A binder for this helix-turn-helix domain protein from an unclassified Pelotomaculum faces a surface of mixed chemistry. Leucine, isoleucine and alanine side chains offer nonpolar contact, but they lie among acidic residues, an arginine and exposed backbone groups. Covering the nonpolar parts means also displacing water from polar groups, which then need new partners.

The target sequence is: MPERAILKKHREKLGLTQQQVADIASINIRQYQRFESGERRISGTSFRIGAAIADILELDVHELVYNHTVEAYLKEKKEMERLKNQSEEE

The binder is a nanobody, with the starting sequence: EVQLVESGGGLVQPGGSLRLSCAASGGTSSLSLVGWFRQAPGKEREFVAAINWAFGGTAYADSVKGRFTISADNSKNTAYLQMNSLKPEDTAVYYCAKFSGGGGSDWGQGTLVTVSS

This is the structural model for those sequences.
């Protein structure tokens, strides 16, 4: 599950709107929407904003950043094995 | 580890006011990111209000905007929900939660608010 979908799933589980998450995190709603659209990753923002969003949405920042990165890598590697192995990015 | 204890619930008439408190004890963190949720019988838990002391953000559910005010006093490890102009629809068990990024939040046991004539 991509990060944007995890953010959305956890937000909806808590019954929060995107505006409410943005308000609690003290960011503009457009800034928050970039995370749920996939235009931006939690790992690509300031630590304070990323930590706040993870806290609000009941997400483990370590699991969010590292486990999904590993899942994306494994999924890409599996697809590459179907088409024959190619060089990979880390 | 962290215990959250809600208080201030009770029976109140429509149009009345109540102030809920959420006192934190144990654990090592302040109430820097805290919220209130409520659950009426037969309904799903819903968000009420939240405050972020670290960055100064607040948010409210549309159903309570202008009537409820969340605040916190970090020196007392206590969060407050001032509830004004109460309606029968506000009847619920109110829970406070300390948001933490460890894959879950800490929750209190709840305090019952009944709005009835």

Residues are numbered sequentially along each chain, not by an antibody scheme. All structures and outcomes are computed, not measured, with each effect judged by comparing predicted interfaces.

At the start, the binder's CDR2 loop and nearby framework cover the target's helix around Gln20 and Ile24, with CDR2 reaching on to Ser26 and Arg48. CDR1 and CDR3 meet the end of another target helix at Asp55 and Ile56, and CDR3 follows the loop from Glu58 to Asp60. Each variant is made from, and compared with, the best design so far, called the baseline.

## Variant 1: position 55

The first swap is phenylalanine 55 to tryptophan. This CDR2 residue rests against the target's Arg48 and Ala52, and its backbone hydrogen-bonds to Ser26. In the modelled complex, the variant binds about as favorably as the baseline. Trp55 keeps the target's Ser26 and Arg48 but loses Ala52, so the larger ring seems to find nothing extra to cover. Phe55 stays.

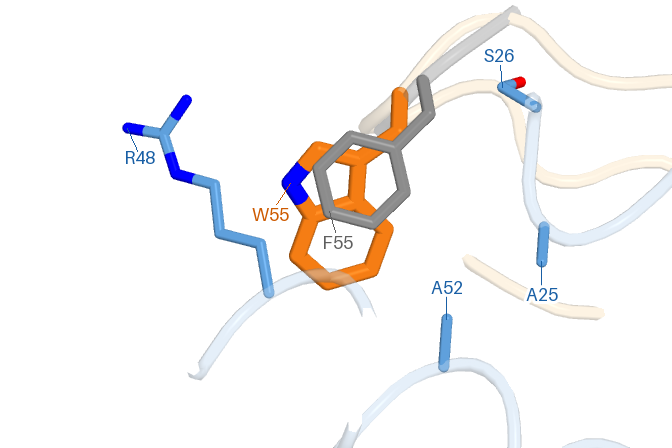
Phenylalanine 55 to tryptophan, with the old side chain in gray, the new one in orange and the target's Ala25, Ser26, Arg48 and Ala52 in blue. In every panel, a dashed line is a polar contact in that particular model; the text counts only contacts that most of the models share.

## Variant 2: positions 33 and 55

Leucine 33 to proline is paired with phenylalanine 55 to leucine. Leu33, in CDR1, lies against the target's Asp55 and Ile56, and Phe55 against Arg48 and Ala52. With both swaps, the complex is predicted to be about as stable as before. Pro33 touches the target's Ile24 instead, while Leu55 keeps Ser26 and Arg48 but loses Ala52. The pair is tolerated, though their effects could offset each other, and neither is kept.

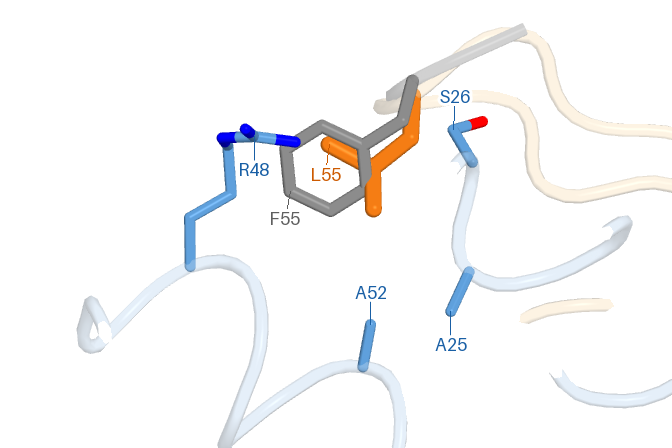
Phenylalanine 55 to leucine, beside the target's Ala25, Ser26, Arg48 and Ala52.

## Variant 3: position 102

The swap is glycine 102 to valine, at a CDR3 position that only grazes the target's Leu59 and Asp60. The variant is expected to bind about as well as the baseline. Val102 settles against the target's Asp60, but a hydrocarbon side chain probably gains little from an acidic neighbor. Gly102 stays.

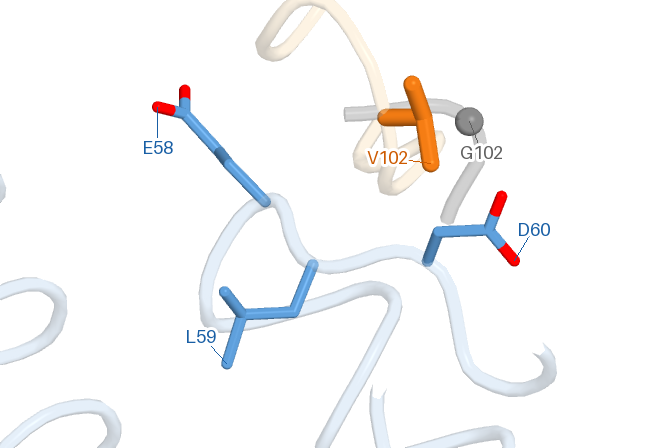
Glycine 102 to valine, beside the target's Glu58, Leu59 and Asp60.

## Variant 4: position 100

Serine 100 to isoleucine alters a CDR3 residue in faint contact with the target's Asp55 and Glu58. Once it is introduced, the predicted complex is essentially no different in strength. Ile100 is just as marginal to the interface, which may explain why the added bulk earns nothing. Ser100 stays.

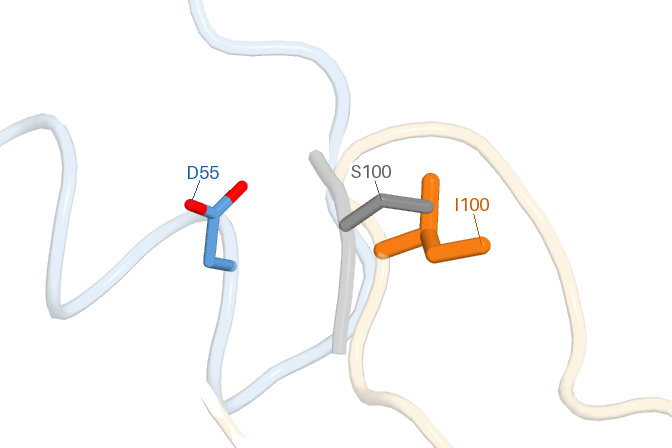
Serine 100 to isoleucine, near the target's Asp55.

## Variant 5: position 58

The swap is threonine 58 to isoleucine, in CDR2, where the threonine brushes the target's Asp23 and Ile24. In the modelled complex, the variant binds more favorably than the baseline. Ile58 only brushes the target's Asp23, so direct contacts do not explain the gain, and an effect on the loop's shape is just one possibility. Ile58 joins the baseline.

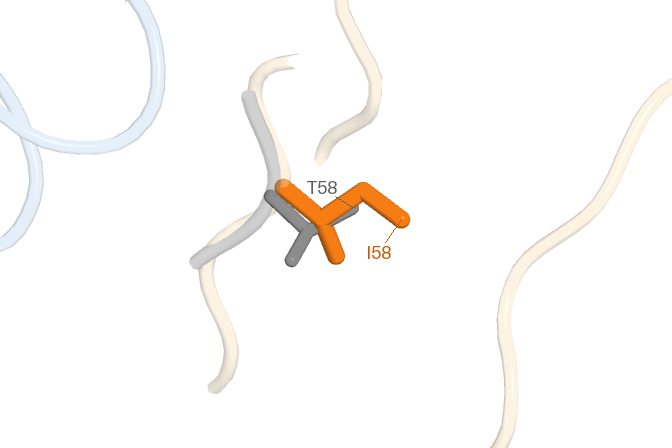
Threonine 58 to isoleucine, with no target residue close enough to be drawn.

## Variant 6: positions 53 and 55

Tryptophan 53 to glutamine comes with phenylalanine 55 to methionine, both in CDR2. Trp53 has no lasting contact with the target, and Phe55 now leans on Arg48 while keeping its backbone bond to Ser26. With both swaps, the complex is predicted to be more stable.

Gln53 also stays clear of the target. Met55 retains the backbone bond and fits against the target's Ser26, Arg48 and Ile49. In CDR3, the binder's Gly101, Gly102 and Ser105 gain backbone hydrogen bonds to the target's Asp55, Leu59 and Glu58, respectively. A flexible, unbranched methionine may follow this surface better than a ring or a branched leucine, but its share cannot be separated from that of Gln53. Both swaps are carried forward.

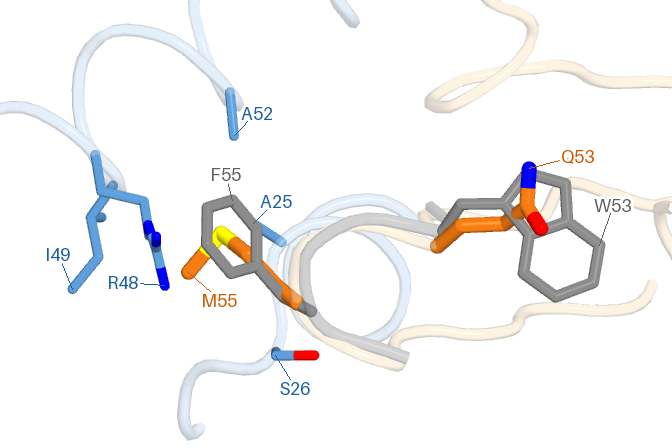
Phenylalanine 55 to methionine and tryptophan 53 to glutamine, with the target's Ala25, Ser26, Arg48, Ile49 and Ala52.

## Variant 7: position 101

The swap is glycine 101 to asparagine. The backbone of this CDR3 glycine hydrogen-bonds to the backbone of the target's Asp55. The variant is expected to bind far less avidly than the baseline. Asn101 merely skims the target's Asp55, Leu59, Asp60 and Val61, and the binder's Ser105 loses its backbone bond to the target's Glu58. Glycine probably allows a close approach or a loop conformation that a side chain obstructs, and it is retained.

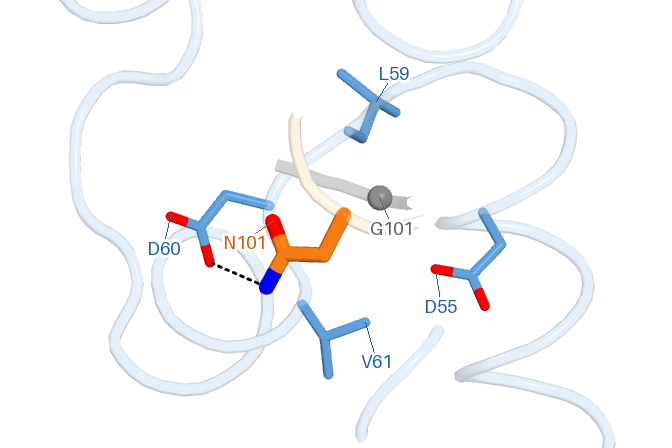
Glycine 101 to asparagine, with the old binder laid onto the new pose beside the target's Asp55, Leu59, Asp60 and Val61.

## Variant 8: position 52

Asparagine 52 to isoleucine alters a CDR2 residue that lies against the target's Ile24 and hydrogen-bonds to its backbone. Once it is introduced, the predicted complex is much weaker. Ile52 touches the target's Ile24 and Ile56, but its side chain cannot form a hydrogen bond, and the backbone bonds from the binder's Gly101, Gly102 and Ser105 disappear. A branched, nonpolar group here may disturb how the binder sits as a whole. Asn52 stays.

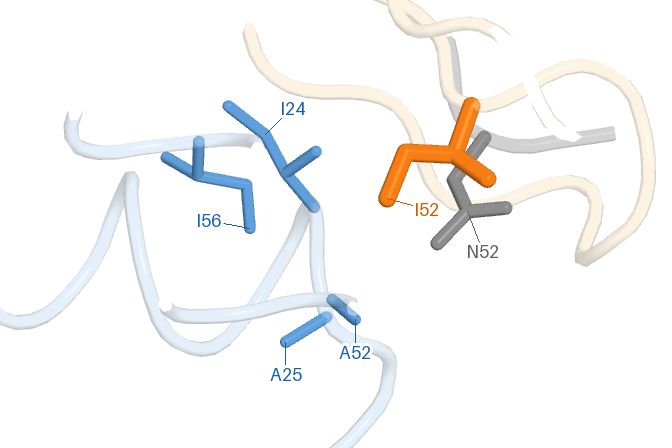
Asparagine 52 to isoleucine, among the target's Ile24, Ala25, Ala52 and Ile56.

## Variant 9: positions 57 and 102

Glycine 57 to aspartate is paired with glycine 102 to proline. Both glycines hydrogen-bond through their backbones, Gly57 to the target's Ser26 and Gly102 to its Leu59. In the modelled complex, the variant binds far less favorably than the baseline. Its position on the target is too uncertain for contacts to be read. Proline lacks a backbone NH, and either swap restricts a flexible position, so either could be responsible. Both glycines stay.

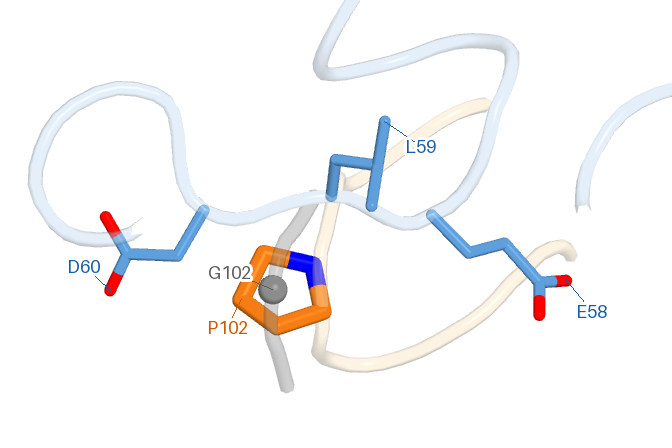
Glycine 102 to proline, with the target's Glu58, Leu59 and Asp60.

## Variant 10: position 105

The swap is serine 105 to lysine, in CDR3, where both the side chain and backbone of the serine hydrogen-bond to the target's Glu58. With this swap, the complex is predicted to be about as stable as before. Lys105 forms a salt bridge with the target's Glu58 and a hydrogen bond to the Ile56 backbone, while the binder's Gly101 and Gly102 lose their backbone bonds. One set of polar contacts appears to replace another of similar worth. Ser105 stays.

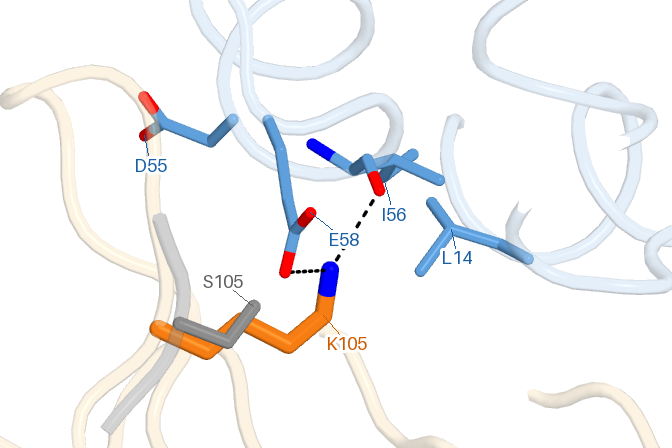
Serine 105 to lysine, with the target's Leu14, Asp55, Ile56 and Glu58.

## Variant 11: position 99

Phenylalanine 99 to arginine alters a CDR3 residue whose ring rests on the target's Ile56. The variant is expected to bind more avidly than the baseline.

Arg99 hydrogen-bonds to the backbone of the target's Asp55 and Ile56 and lies against Asp55 and Glu58. A helix ends here, and helix ends typically expose carbonyl oxygens that a phenyl ring cannot satisfy. Arginine offers both hydrogen-bond donors and a positive charge suited to the acidic surroundings, which likely explains the gain. It comes despite the loss of hydrogen bonds from the binder's Asn52, Gly101 and Gly102, so those bonds are not indispensable. Arg99 joins the baseline.

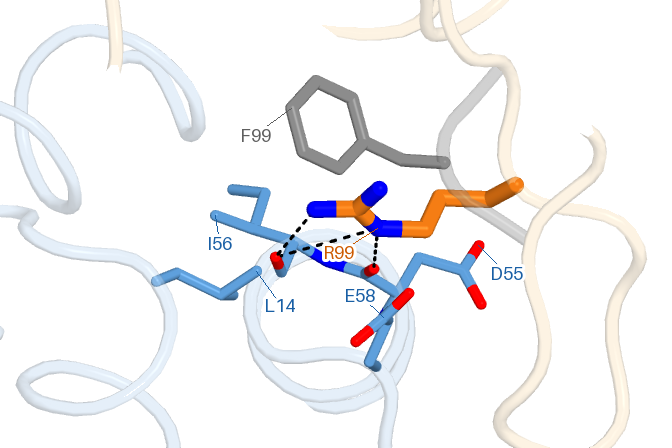
Phenylalanine 99 to arginine, with the target's Leu14, Asp55, Ile56 and Glu58.

## Variant 12: position 52

The swap is asparagine 52 to tryptophan. In the current baseline, the asparagine simply rests against the target's Ile24. Once tryptophan is introduced, the predicted complex is weaker. Trp52 reaches the target's Ile24, Ala52, Asp55 and Ile56, but the binder's Ala54 loses a backbone bond to the target's Arg48, and Met55 lifts off the target's Ala25 and Ala52. As with isoleucine, a more hydrophobic residue seems to gain local contact at its neighbors' expense. Asn52 stays.

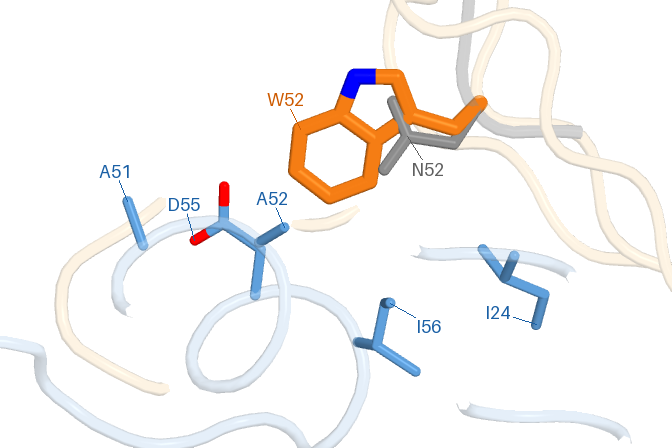
Asparagine 52 to tryptophan, among the target's Ile24, Ala51, Ala52, Asp55 and Ile56.

## Variant 13: position 32

Serine 32 to asparagine alters a CDR1 residue with no persistent target contact. In the modelled complex, the variant binds about as favorably as the baseline. Asn32 is equally uninvolved, so exchanging these small polar groups presumably matters little. Ser32 stays.

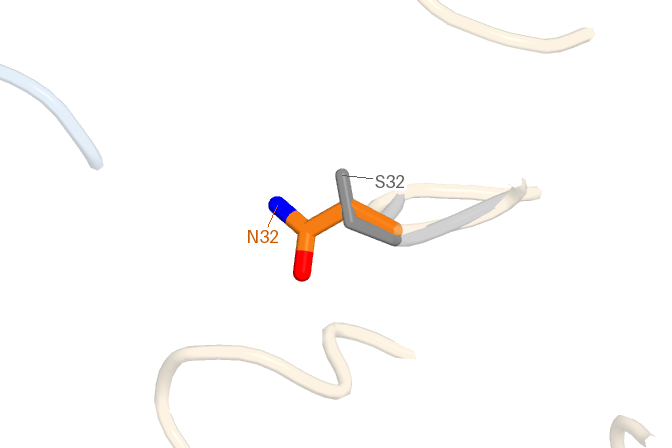
Serine 32 to asparagine, with no target residue near enough to appear.

## Variant 14: positions 33 and 104

Leucine 33 to methionine comes with glycine 104 to leucine. Leu33 sits against the target's Asp55 and Ile56, while Gly104, in CDR3, grazes Glu58. With both swaps, the complex is predicted to be much less stable.

Met33 trades the target's Asp55 for Ile24, and Leu104 finds no regular partner. The binder's Asn52 regains its hydrogen bond, but Ala54 and Met55 lose the same contacts as in variant 12. Methionine may displace CDR2, or leucine may distort the glycine-rich CDR3, and the pair cannot distinguish these causes. Neither is kept.

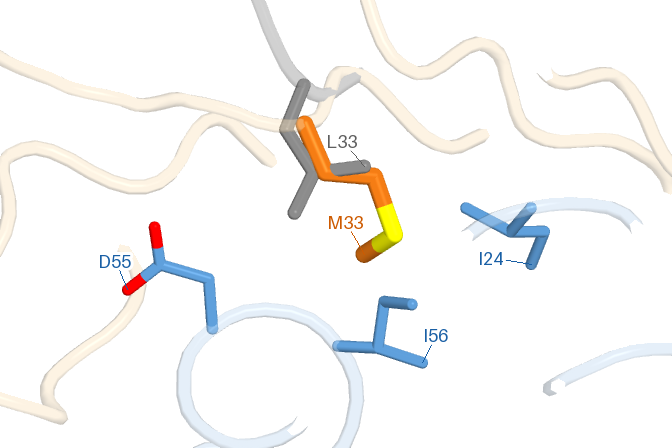
Leucine 33 to methionine, beside the target's Ile24, Asp55 and Ile56.

## Variant 15: positions 99 and 103

Arginine 99 to tryptophan is paired with glycine 103 to tyrosine, both in CDR3. Arg99 bonds to the backbone of the target's Asp55 and Ile56, and Gly103 skims Glu58, Leu59 and Asp60. The variant is expected to bind far less avidly than the baseline.

Trp99 covers the target's Asp55, Ile56 and Glu58, but keeps only the hydrogen bond to Ile56 and carries no charge. Tyr103 does not engage the target, and the binder's Met55 again leaves the target's Ala25 and Ala52. The loss fits a preference for arginine at 99, although replacing the glycine may contribute as well. Neither swap is kept.

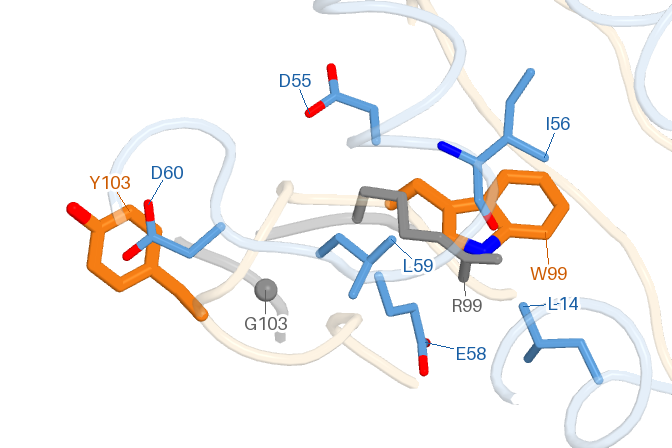
Arginine 99 to tryptophan and glycine 103 to tyrosine, with the target's Leu14, Asp55, Ile56, Glu58, Leu59 and Asp60.

## Variant 16: positions 29 and 30

Serine 29 to alanine comes with serine 30 to asparagine, at CDR1 positions that do not engage the target. Once both are introduced, the predicted complex is essentially no different in strength. The new residues also remain outside the interface, the likely reason for the lack of effect. Both serines stay.

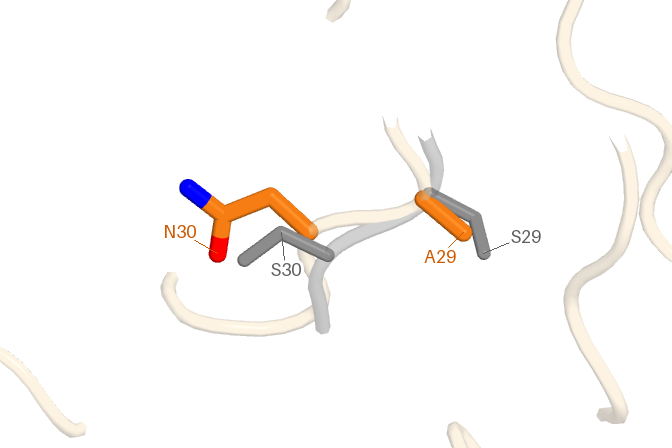
Serine 29 to alanine and serine 30 to asparagine, with no target residue close enough to be drawn.

## Variant 17: positions 54 and 105

Alanine 54 to valine is paired with serine 105 to proline. The backbone of Ala54, in CDR2, hydrogen-bonds to the target's Arg48, and Ser105 hydrogen-bonds to its Glu58. In the modelled complex, the variant binds far less favorably than the baseline.

Val54 only brushes the target's Arg48, and Pro105 touches Glu58 without bonding to it. The binder's Arg99 also loses its bonds to the target's backbone. Unlike serine or lysine, proline has no donor to offer and stiffens the loop, but valine may share the blame. Neither is kept.

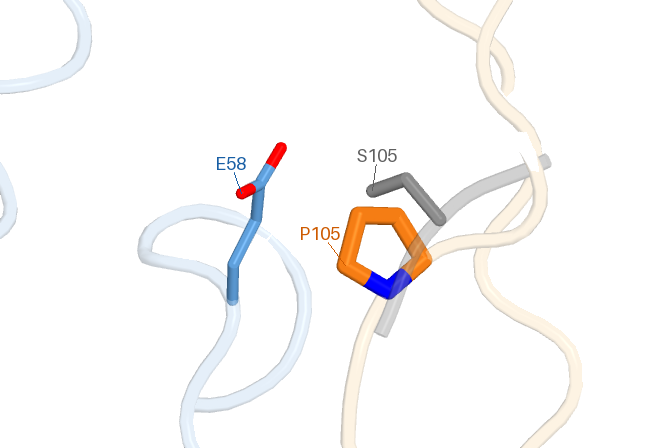
Serine 105 to proline, beside the target's Glu58.

## Variant 18: position 30

Serine 30 to asparagine now appears alone, at a position away from the interface. With this swap, the complex is predicted to be about as stable as before. Asn30 finds no partner on the target, consistent with variant 16, and Ser30 stays.

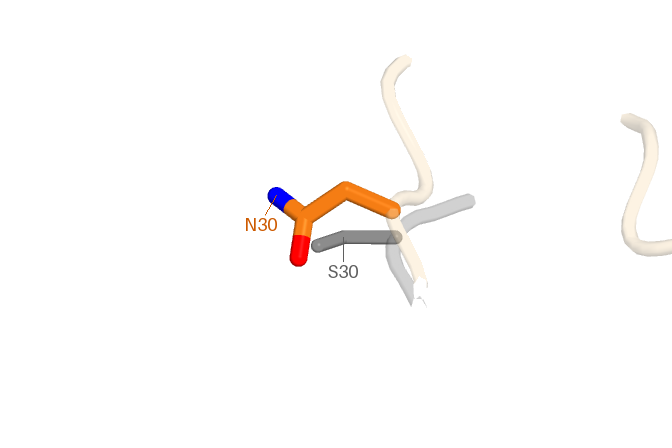
Serine 30 to asparagine, with no target residue near enough to appear.

## Variant 19: position 29

Serine 29 to alanine removes a hydroxyl that has no sustained contact with the target. The variant is expected to bind about as well as the baseline. Ala29 also stays clear of the target, and Ser29 is retained. With each swap neutral alone, variant 16 is unlikely to conceal opposing effects.

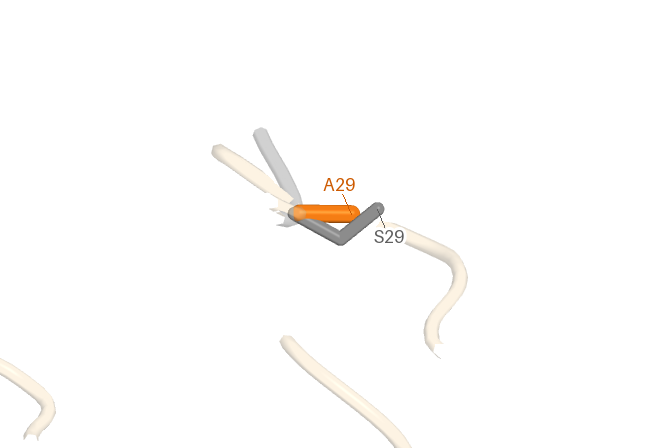
Serine 29 to alanine, with no target residue close enough to be drawn.

## The resulting design

The best design overall is variant 11, which carries Gln53, Met55, Ile58 and Arg99. It is predicted to bind far better than the starting nanobody, although its modelled interface is only moderately certain.

Its sequence is: EVQLVESGGGLVQPGGSLRLSCAASGGTSSLSLVGWFRQAPGKEREFVAAINQAMGGIAYADSVKGRFTISADNSKNTAYLQMNSLKPEDTAVYYCAKRSGGGGSDWGQGTLVTVSS

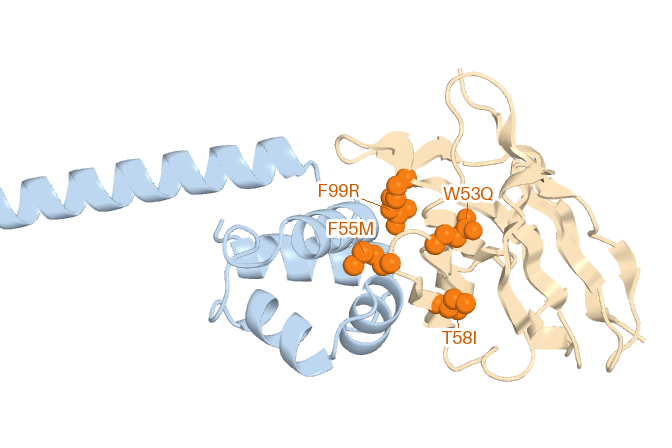
The whole final complex, with the target in pale blue, the binder in pale orange and the side chains that differ from the start as orange spheres.

## What this target wants

The predictions favor nonpolar cover at the center of the site and hydrogen bonds around it. The binder's Phe47, Ala50, Asn52 and Ala59 cover the target's Leu16, Gln20 and Ile24, with the Tyr60 backbone bonding to Gln20, while the binder's Leu33 lies against the target's Asp55 and Ile56. Of these, only position 52 is varied alone, and it prefers the compact, polar asparagine to isoleucine or tryptophan.

Near the target's Ser26, Arg48 and Ile49, the predictions favor backbone bonds from binder positions 54 and 55, and a flexible methionine at 55, at least alongside Gln53. Isoleucine at binder position 58 also helps, for reasons the contacts leave open. The acidic helix end at the target's Asp55, Ile56 and Glu58 is best met by arginine at binder position 99, with a hydrogen-bond donor such as serine or lysine at 105.

The predictions argue against bulky hydrophobic groups at binder position 52 and against replacing Gly101. They also suggest caution with proline or large side chains in CDR3 from 102 to 105, though those losses all come from paired swaps and valine at 102 is tolerated. Small changes at binder positions 29, 30 and 32, away from the target, offer no predicted gain.